# Designing a minibinder against an archaeal Mut7-C RNAse domain

The binder covers a mostly helical surface of an archaeal Mut7-C RNAse domain-containing protein, where tryptophans, histidines and aliphatic side chains are bordered by arginines.

Target sequence: MTEPRFLADEMLGSLARWLRIMGYDAEYARDMRDDDILRQAVDEERMLLTRDRELASRAGDRGILLQGDDAIGHLEAVVRRFDLTFDEERTRCALCNRQLVPMSVEEAAPRVPPRVLERHREFLTCPSCGRVYWKGTHWTGICGHVGEAVRRARTNSGPR

Starting minibinder, 85 residues: GLEELYKKLKEILNNFDELTEKQKKIIEKLVRKYIKSEREIRIFLKWFKSLLKIAKKEYEDPEEAGEFVAYEVVRYIDLFRLLNQ

Computed backbone of the complex, before any changes:
Amino acid sequence: MTEPRFLADEMLGSLARWLRIMGYDAEYARDMRDDDILRQAVDEERMLLTRDRELASRAGDRGILLQGDDAIGHLEAVVRRFDLTFDEERTRCALCNRQLVPMSVEEAAPRVPPRVLERHREFLTCPSCGRVYWKGTHWTGICGHVGEAVRRARTNSGPR
Amino acid sequence: GLEELYKKLKEILNNFDELTEKQKKIIEKLVRKYIKSEREIRIFLKWFKSLLKIAKKEYEDPEEAGEFVAYEVVRYIDLFRLLNQ
């Protein structure tokens, strides 16, 4: 069973970043012509996420048309459509889409306040941009938004 | 613009009697680094005030609570903005 991989068009960058938090491979197509977007979706075997009805139609079975302006609402729709799950151990860099790698406490020390080091021993970093991640209060807050999207997808899975 | 927002932040921080001047400068620097709008400053102040009251029960030194809480709040706001850009 192969999990879905995504390509988000220029209007859905936020959705791509939320999907990365959930642990899914999500590329973002900025400043690309429609033909190039369609080609990338096929070549990389990605589901195309778009708000553009014509582009979604041209993508055929790969095209997922999303409605509304709300990134969490878009995330809810994608979670519902693909039955996505959230595994915090699989989180990808929100900015770079790279898999995060372990970072030693010694490597983290110059990058986080000493009080964070006193309370946390597990750090991850993006090998591309260097952003540091740990499961502090800020992280719990972000996970709450993902949990809300997943909960809505499970309770609002169709017209009522 | 932004400089007026940071001046307003500084004035409001002066109303936190439990914070030293050194601590207020550290918090201002954190907010300047991570907070980018008036809306985000209001969110920061609301959560900082609320979470600081809770955190002071866990810390022996009020400066430790203030710095840690401020850092966690600015990191949340920064990450949430990044995700919703």

All structures and binding outcomes here are computational predictions, and none has been measured experimentally.

At the start, the binder lays helix 4 across this surface. One end meets target R115, V116 and R119, the middle crosses W134 through H145, and the other end reaches R17, W18 and I21. Every mutation is made in the binder, on the running best, against which the variant is then compared.

## F80W

Binder F80 packs against target W18, I142 and H145. The F80W variant is predicted to bind the target about equally well. Tryptophan keeps W18 and H145 but gives up I142, so the larger ring seems to fit without adding anything. F80 stays.

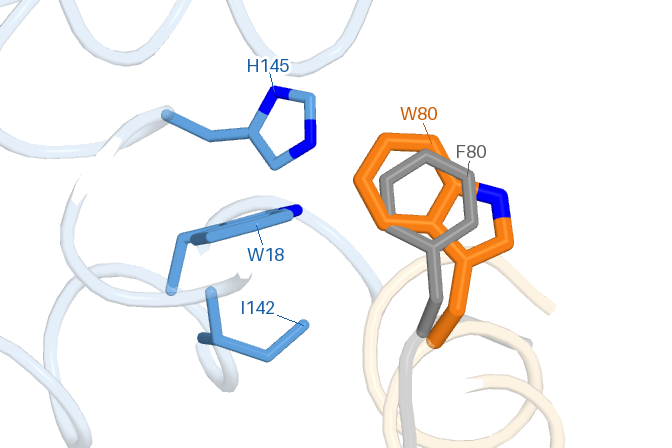
F80W beside target W18, I142 and H145, with the old side chain gray, the new one orange and target residues blue. Dashes in these pictures mark polar contacts in a single prediction; a bond that most other predictions lack is treated as absent in the text.

## E72Y/N84E

Binder E72 rests on target G136 and T137, hydrogen bonding to the backbone of T137 and H138 and to the H138 side chain. Binder N84 hydrogen bonds to target W18. The binder bearing E72Y/N84E is predicted to underperform the running best. It has no reliable pose, and disruption of either polar site could be responsible. Both mutations are dropped.

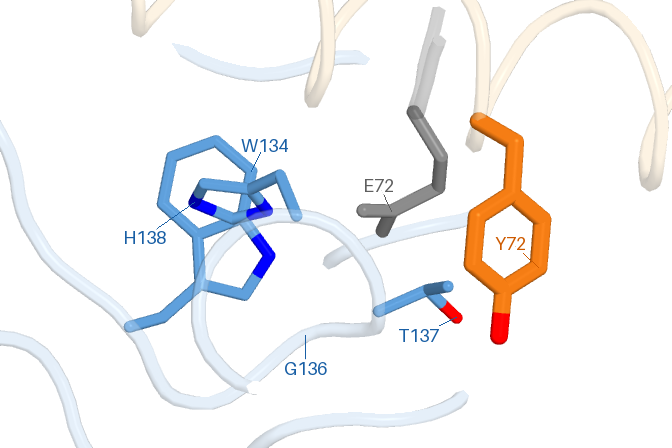
E72Y laid onto the earlier pose, near target W134, G136, T137 and H138.

## E64P/L82E

Binder E64 forms a salt bridge with target R115. Binder L82 packs against target L95 and R131, and its backbone hydrogen bonds to R17. E64P/L82E is expected to raise affinity for the target, and this variant becomes the running best.

P64 only grazes target R115, while E82 makes a salt bridge with R17 and a backbone hydrogen bond to S14. The pose shifts, bringing binder W47 onto target I142 and H145, and binder L51 onto H138. Binder Y59, Y71 and R75 lose their respective contacts with target R119, V116 and the V132 backbone. Glutamate plausibly suits the arginine-rich border, and proline may steady the start of helix 4, but their contributions cannot be separated.

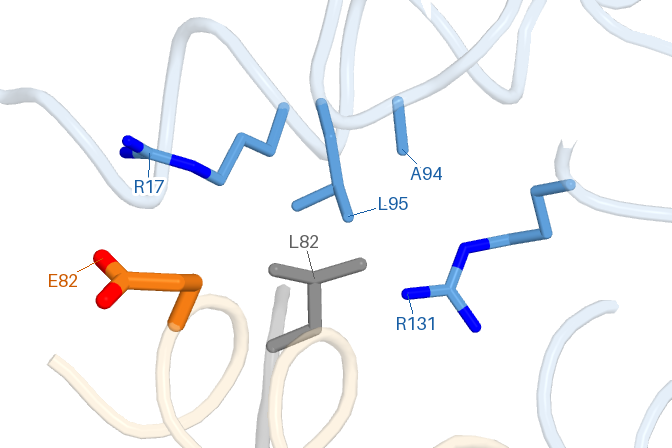
L82E among target R17, A94, L95 and R131.

## V69Q

Binder V69 packs against target T137. With V69Q, the modelled binder holds the target far more loosely, and no dependable pose emerges. A longer, polar side chain may fit poorly where compact valine sat, or may disturb the binder's own packing. V69 is retained.

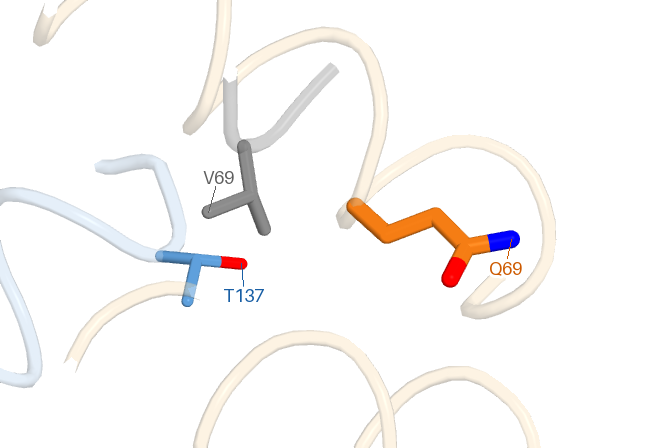
V69Q laid onto the earlier pose, next to target T137.

## L51K/L83M

Binder L51, in helix 3, touches target T137 and H138. Binder L83 nestles among target R17, W18, I21 and I142, with a backbone hydrogen bond to W18. The L51K/L83M variant is predicted to bind the target worse and is discarded. Its placement is uncertain: a charge at position 51 or a poorer fit in the hydrophobic site around 83 could each explain the loss.

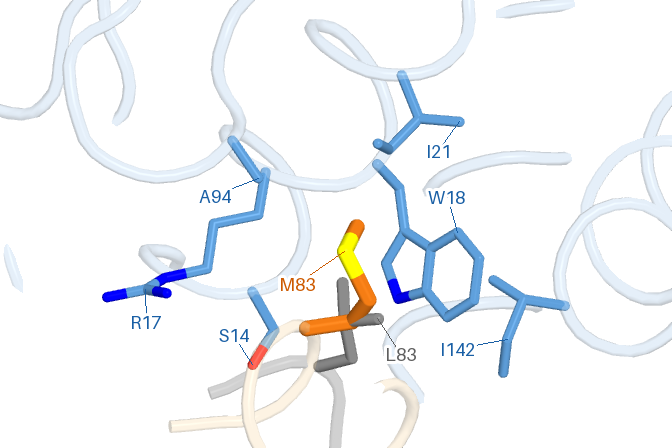
L83M among target R17, W18, I21 and I142.

## E72W

In the running best, binder E72 packs against and hydrogen bonds to target W134 and H138, and also bonds to the backbone of T137 and H138. The binder bearing E72W is predicted to fall far short of the running best, so glutamate stays.

The model gives no trustworthy pose. Target T137 and H138 begin a helix, where exposed backbone NH groups make good partners for a carboxylate. A bulky indole presumably cannot take over that role.

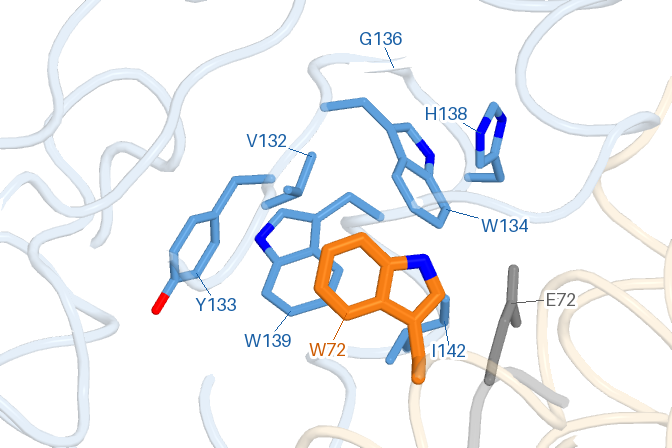
E72W near target W134, G136, H138 and W139.

## E58L/E72V

Binder E58 hydrogen bonds to target T137 and T140, near the backbone groups that binder E72 engages. E58L/E72V is expected to lower affinity sharply and is not kept. No convincing pose is found. Neither new side chain can hydrogen bond, which probably leaves this polar patch unsatisfied, although the loss cannot be apportioned between them.

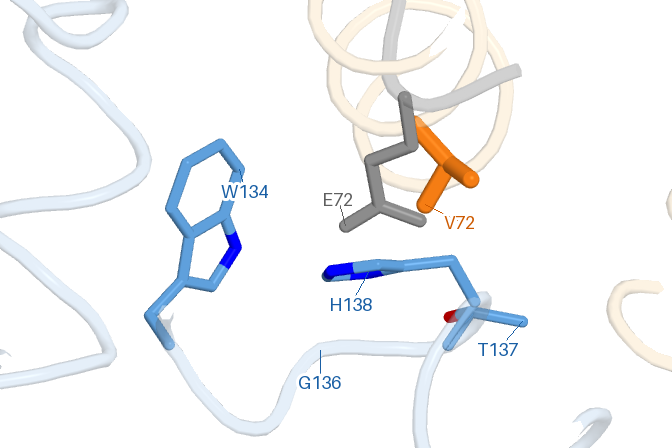
E72V laid onto the earlier pose, near target W134, G136, T137 and H138.

## E72R

Arginine takes the place of binder E72, the partner of target W134, T137 and H138. The E72R variant is predicted to bind far more loosely and finds no reliable pose. Arginine donates hydrogen bonds where glutamate accepts them, and its positive charge suits a helix start poorly, so polarity alone appears insufficient. E72 stays.

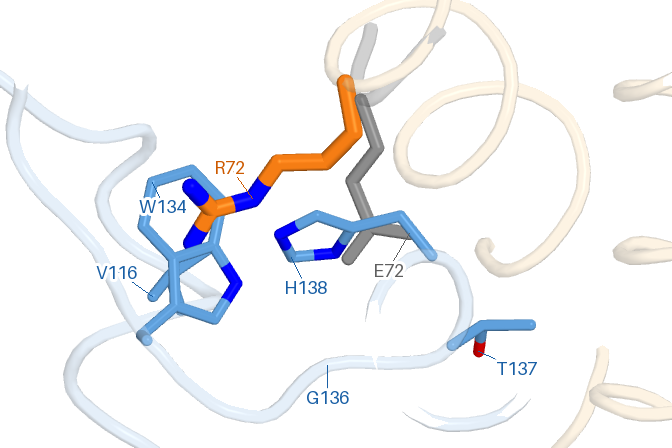
E72R laid onto the earlier pose, near target V116, W134, T137 and H138.

## D78N/N84A

Binder D78 forms a salt bridge with target R131, while binder N84 now only brushes target S14. The D78N/N84A variant is predicted to bind much worse and is set aside. It cannot be placed with confidence. Asparagine removes the charge that paired with R131, but the double mutation does not show whether that is the cause.

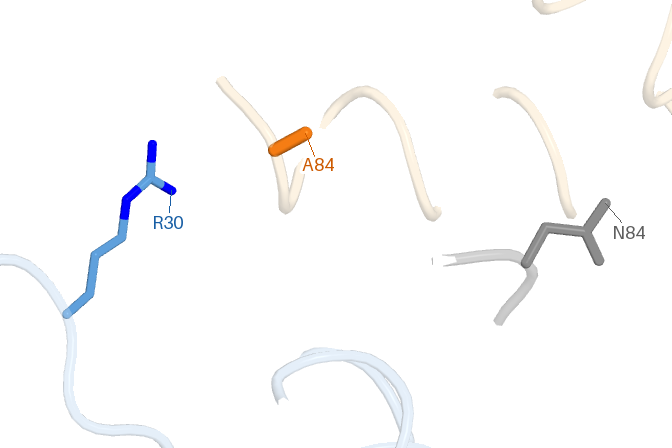
N84A laid onto the earlier pose, with target R30.

## D78V

Here binder D78, the salt-bridge partner of target R131, changes alone. The binder bearing D78V is predicted to perform like the running best, which remains unchanged.

Valine makes no lasting target contact, and the pose shifts. Binder Y71 regains target V116, and binder R75 hydrogen bonds to H138 and the V132 backbone, while binder W47 loses I142 and H145 and binder L51 loses H138. The salt bridge seems dispensable, so its loss alone is an unlikely explanation for D78N/N84A.

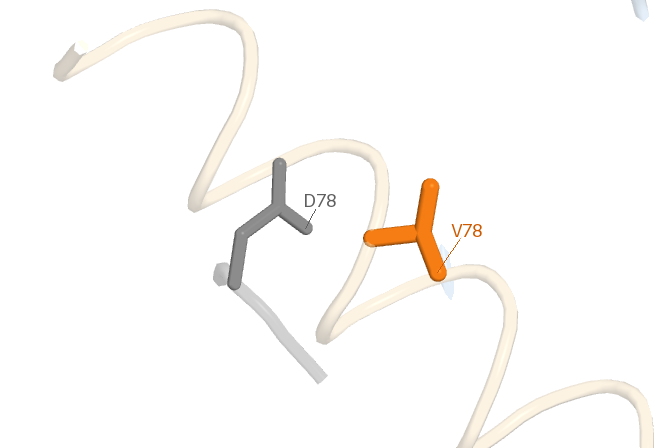
D78V with the old binder laid onto the new pose, and no target residue close enough to be drawn.

## E72M

Methionine replaces binder E72 at its hydrogen-bonding site on target W134, T137 and H138. E72M is expected to lower affinity greatly, and is rejected. No credible pose remains. Methionine is flexible and similar to glutamate in length, which suggests that the site needs the carboxylate itself.

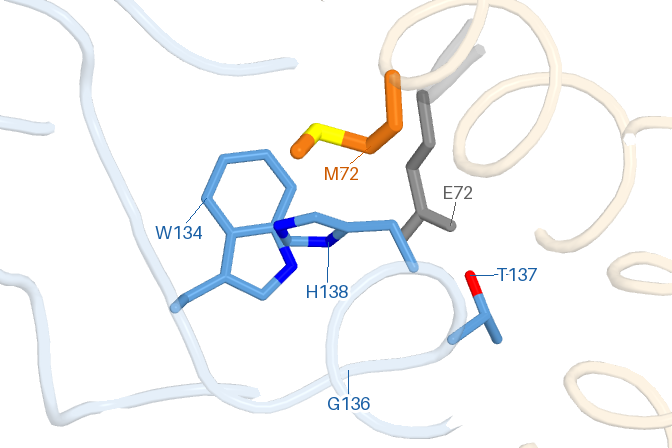
E72M beside target W134, G136, T137 and H138.

## E40H

Binder E40, in helix 3, has no persistent contact with the target. With E40H, the binder is predicted to hold the target far more tightly, and it becomes the running best.

H40 packs against target I72 and H145. The pose shifts, and binder R39 gains a salt bridge with target D70 and packs against R152 despite their like charges. Binder W47 leaves target I142 and H145, and binder L51 leaves H138. The ring probably gives helix 3 a foothold that glutamate could not, and removing a negative charge near target D70 and E148 may also help.

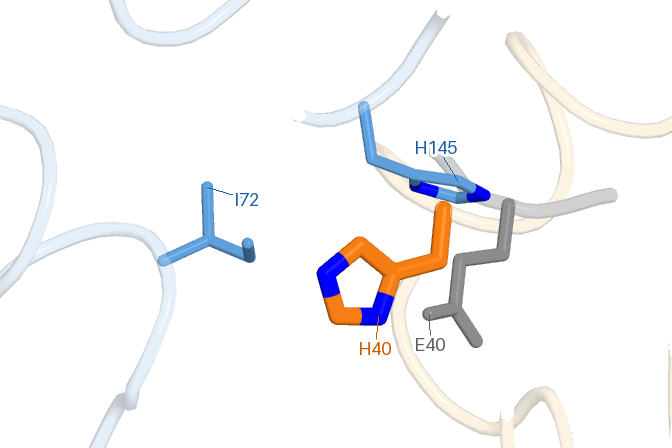
E40H with the old binder laid onto the new pose, beside target I72 and H145.

## L51A

Binder L51 now packs only against target T137. The L51A variant is predicted to bind about equally well, and L51 is kept. Alanine scarcely reaches T137. Elsewhere, binder E72 gains a hydrogen bond to target H138, and binder N84 loses its contacts with target W18. Leucine's bulk appears to contribute little in this pose.

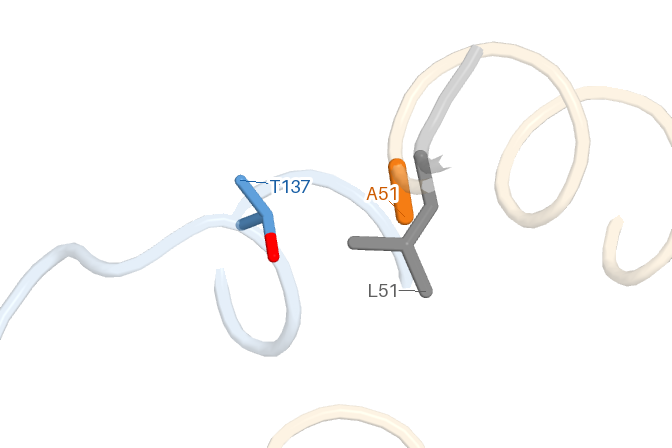
L51A next to target T137.

## Y71F

Binder Y71 packs against target P113 and V116. The binder bearing Y71F is predicted to outperform the running best, and takes its place. Phenylalanine keeps both contacts and adds target R115. The tyrosine hydroxyl had no evident hydrogen-bond partner on the target, so removing it may let the ring settle more easily against this largely nonpolar patch.

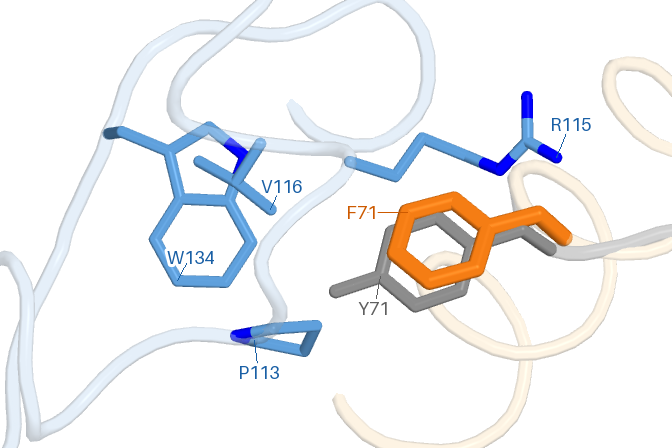
Y71F among target P113, R115, V116 and W134.

## R75L

Binder R75 lies against target W134 and H138. R75L is expected to lower affinity substantially, so arginine stays. Leucine keeps H138 but loses W134. Farther away, binder E67 loses its salt bridge with target R115, and binder Q85 its backbone hydrogen bond to target R17. Arginine's reach and flat, charged tip probably suit the tryptophan ring, and losing that contact may unsettle the whole helix.

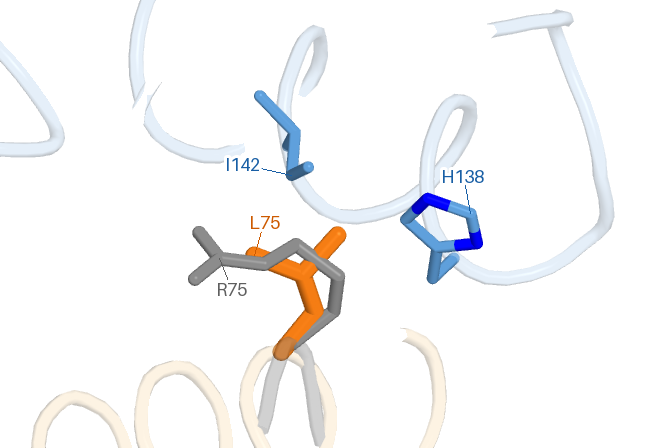
R75L with the old binder laid onto the new pose, near target H138 and I142.

## E72H/E82W

Binder E72 hydrogen bonds to target T137 and to the backbone of T137 and H138. Binder E82 now packs against target L95 and R131, with a backbone hydrogen bond to R17. The modelled E72H/E82W variant binds far more loosely and is not carried forward.

H72 makes only glancing contact with target T137 and H138. W82 keeps the backbone bond and packs against target A94, L95 and Y133. Binder R39 loses its salt bridge with target D70, and binder Y76 its packing against target H138. The single mutations at 72 make the missing carboxylate a likely cause, but the effect of W82 alone is unknown.

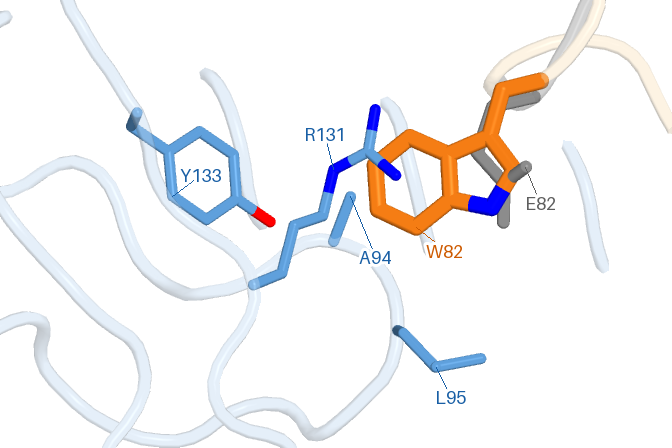
E82W among target A94, L95, R131 and Y133.

## E67D

Binder E67 forms a salt bridge with target R115. The E67D variant is expected to bind about as well as the running best. The shorter aspartate hardly reaches R115, suggesting that this peripheral bridge matters little. E67 stays.

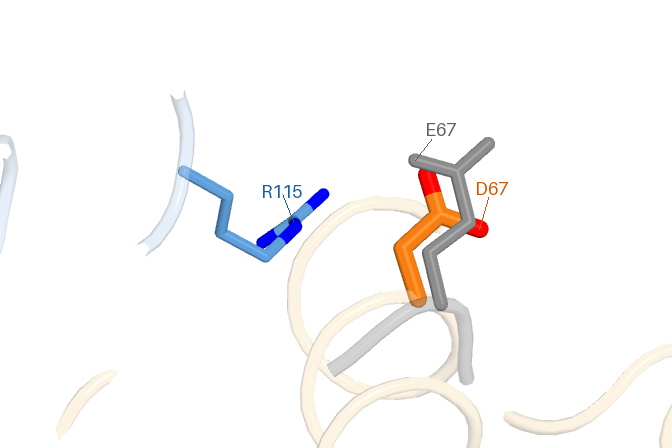
E67D near target R115.

## L79M

Binder L79 packs against target W139 and I142. The binder bearing L79M is predicted to match the running best. Methionine touches the same residues, so either hydrophobic side chain seems to fill the site. L79 is retained.

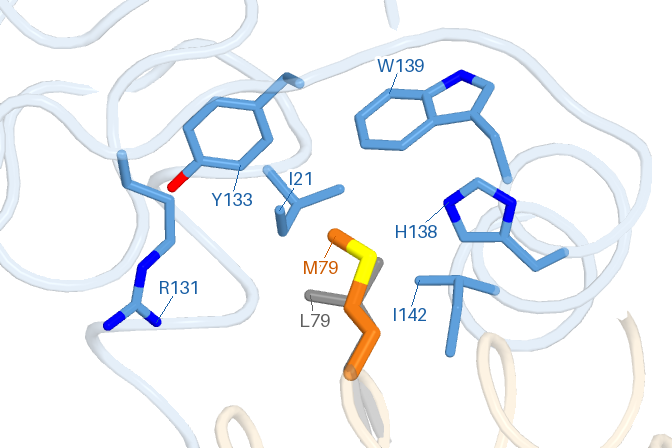
L79M among target I21, H138, W139 and I142.

## What this target wants from a binder

The best design overall carries E40H/E64P/Y71F/L82E. It has a confidently modelled interface and is predicted to bind far better than the starting design.

Final sequence: GLEELYKKLKEILNNFDELTEKQKKIIEKLVRKYIKSERHIRIFLKWFKSLLKIAKKEYEDPEPAGEFVAFEVVRYIDLFRELNQ

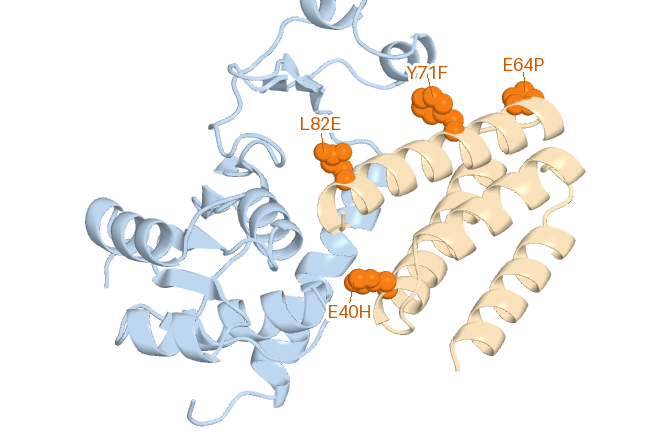
The final complex, with the target pale blue, the binder pale orange and side chains that differ from the start as orange spheres.

The predictions most clearly favor glutamate at binder position 72, bonded to the backbone of target T137 and H138. Tryptophan, arginine and methionine there each bring a large predicted loss. Nearby, the models favor keeping compact V69 and the long R75 against target W134, and avoiding glutamine and leucine at those respective positions.

Around this polar anchor, the predictions favor rings and hydrophobic packing. Binder H40 engages target I72 and H145, and binder F71 covers target P113, R115 and V116. Binder L79, F80 and L83 occupy the patch formed by target W18, I21, W139 and I142, with methionine tolerated at 79 and tryptophan at 80. Binder P64 and E82 are supported only as a pair.

The salt bridges from binder positions 67 and 78 and the bulk at 51 appear individually dispensable. The models favor exploring such edges while preserving the hydrogen bonds and close packing at the center.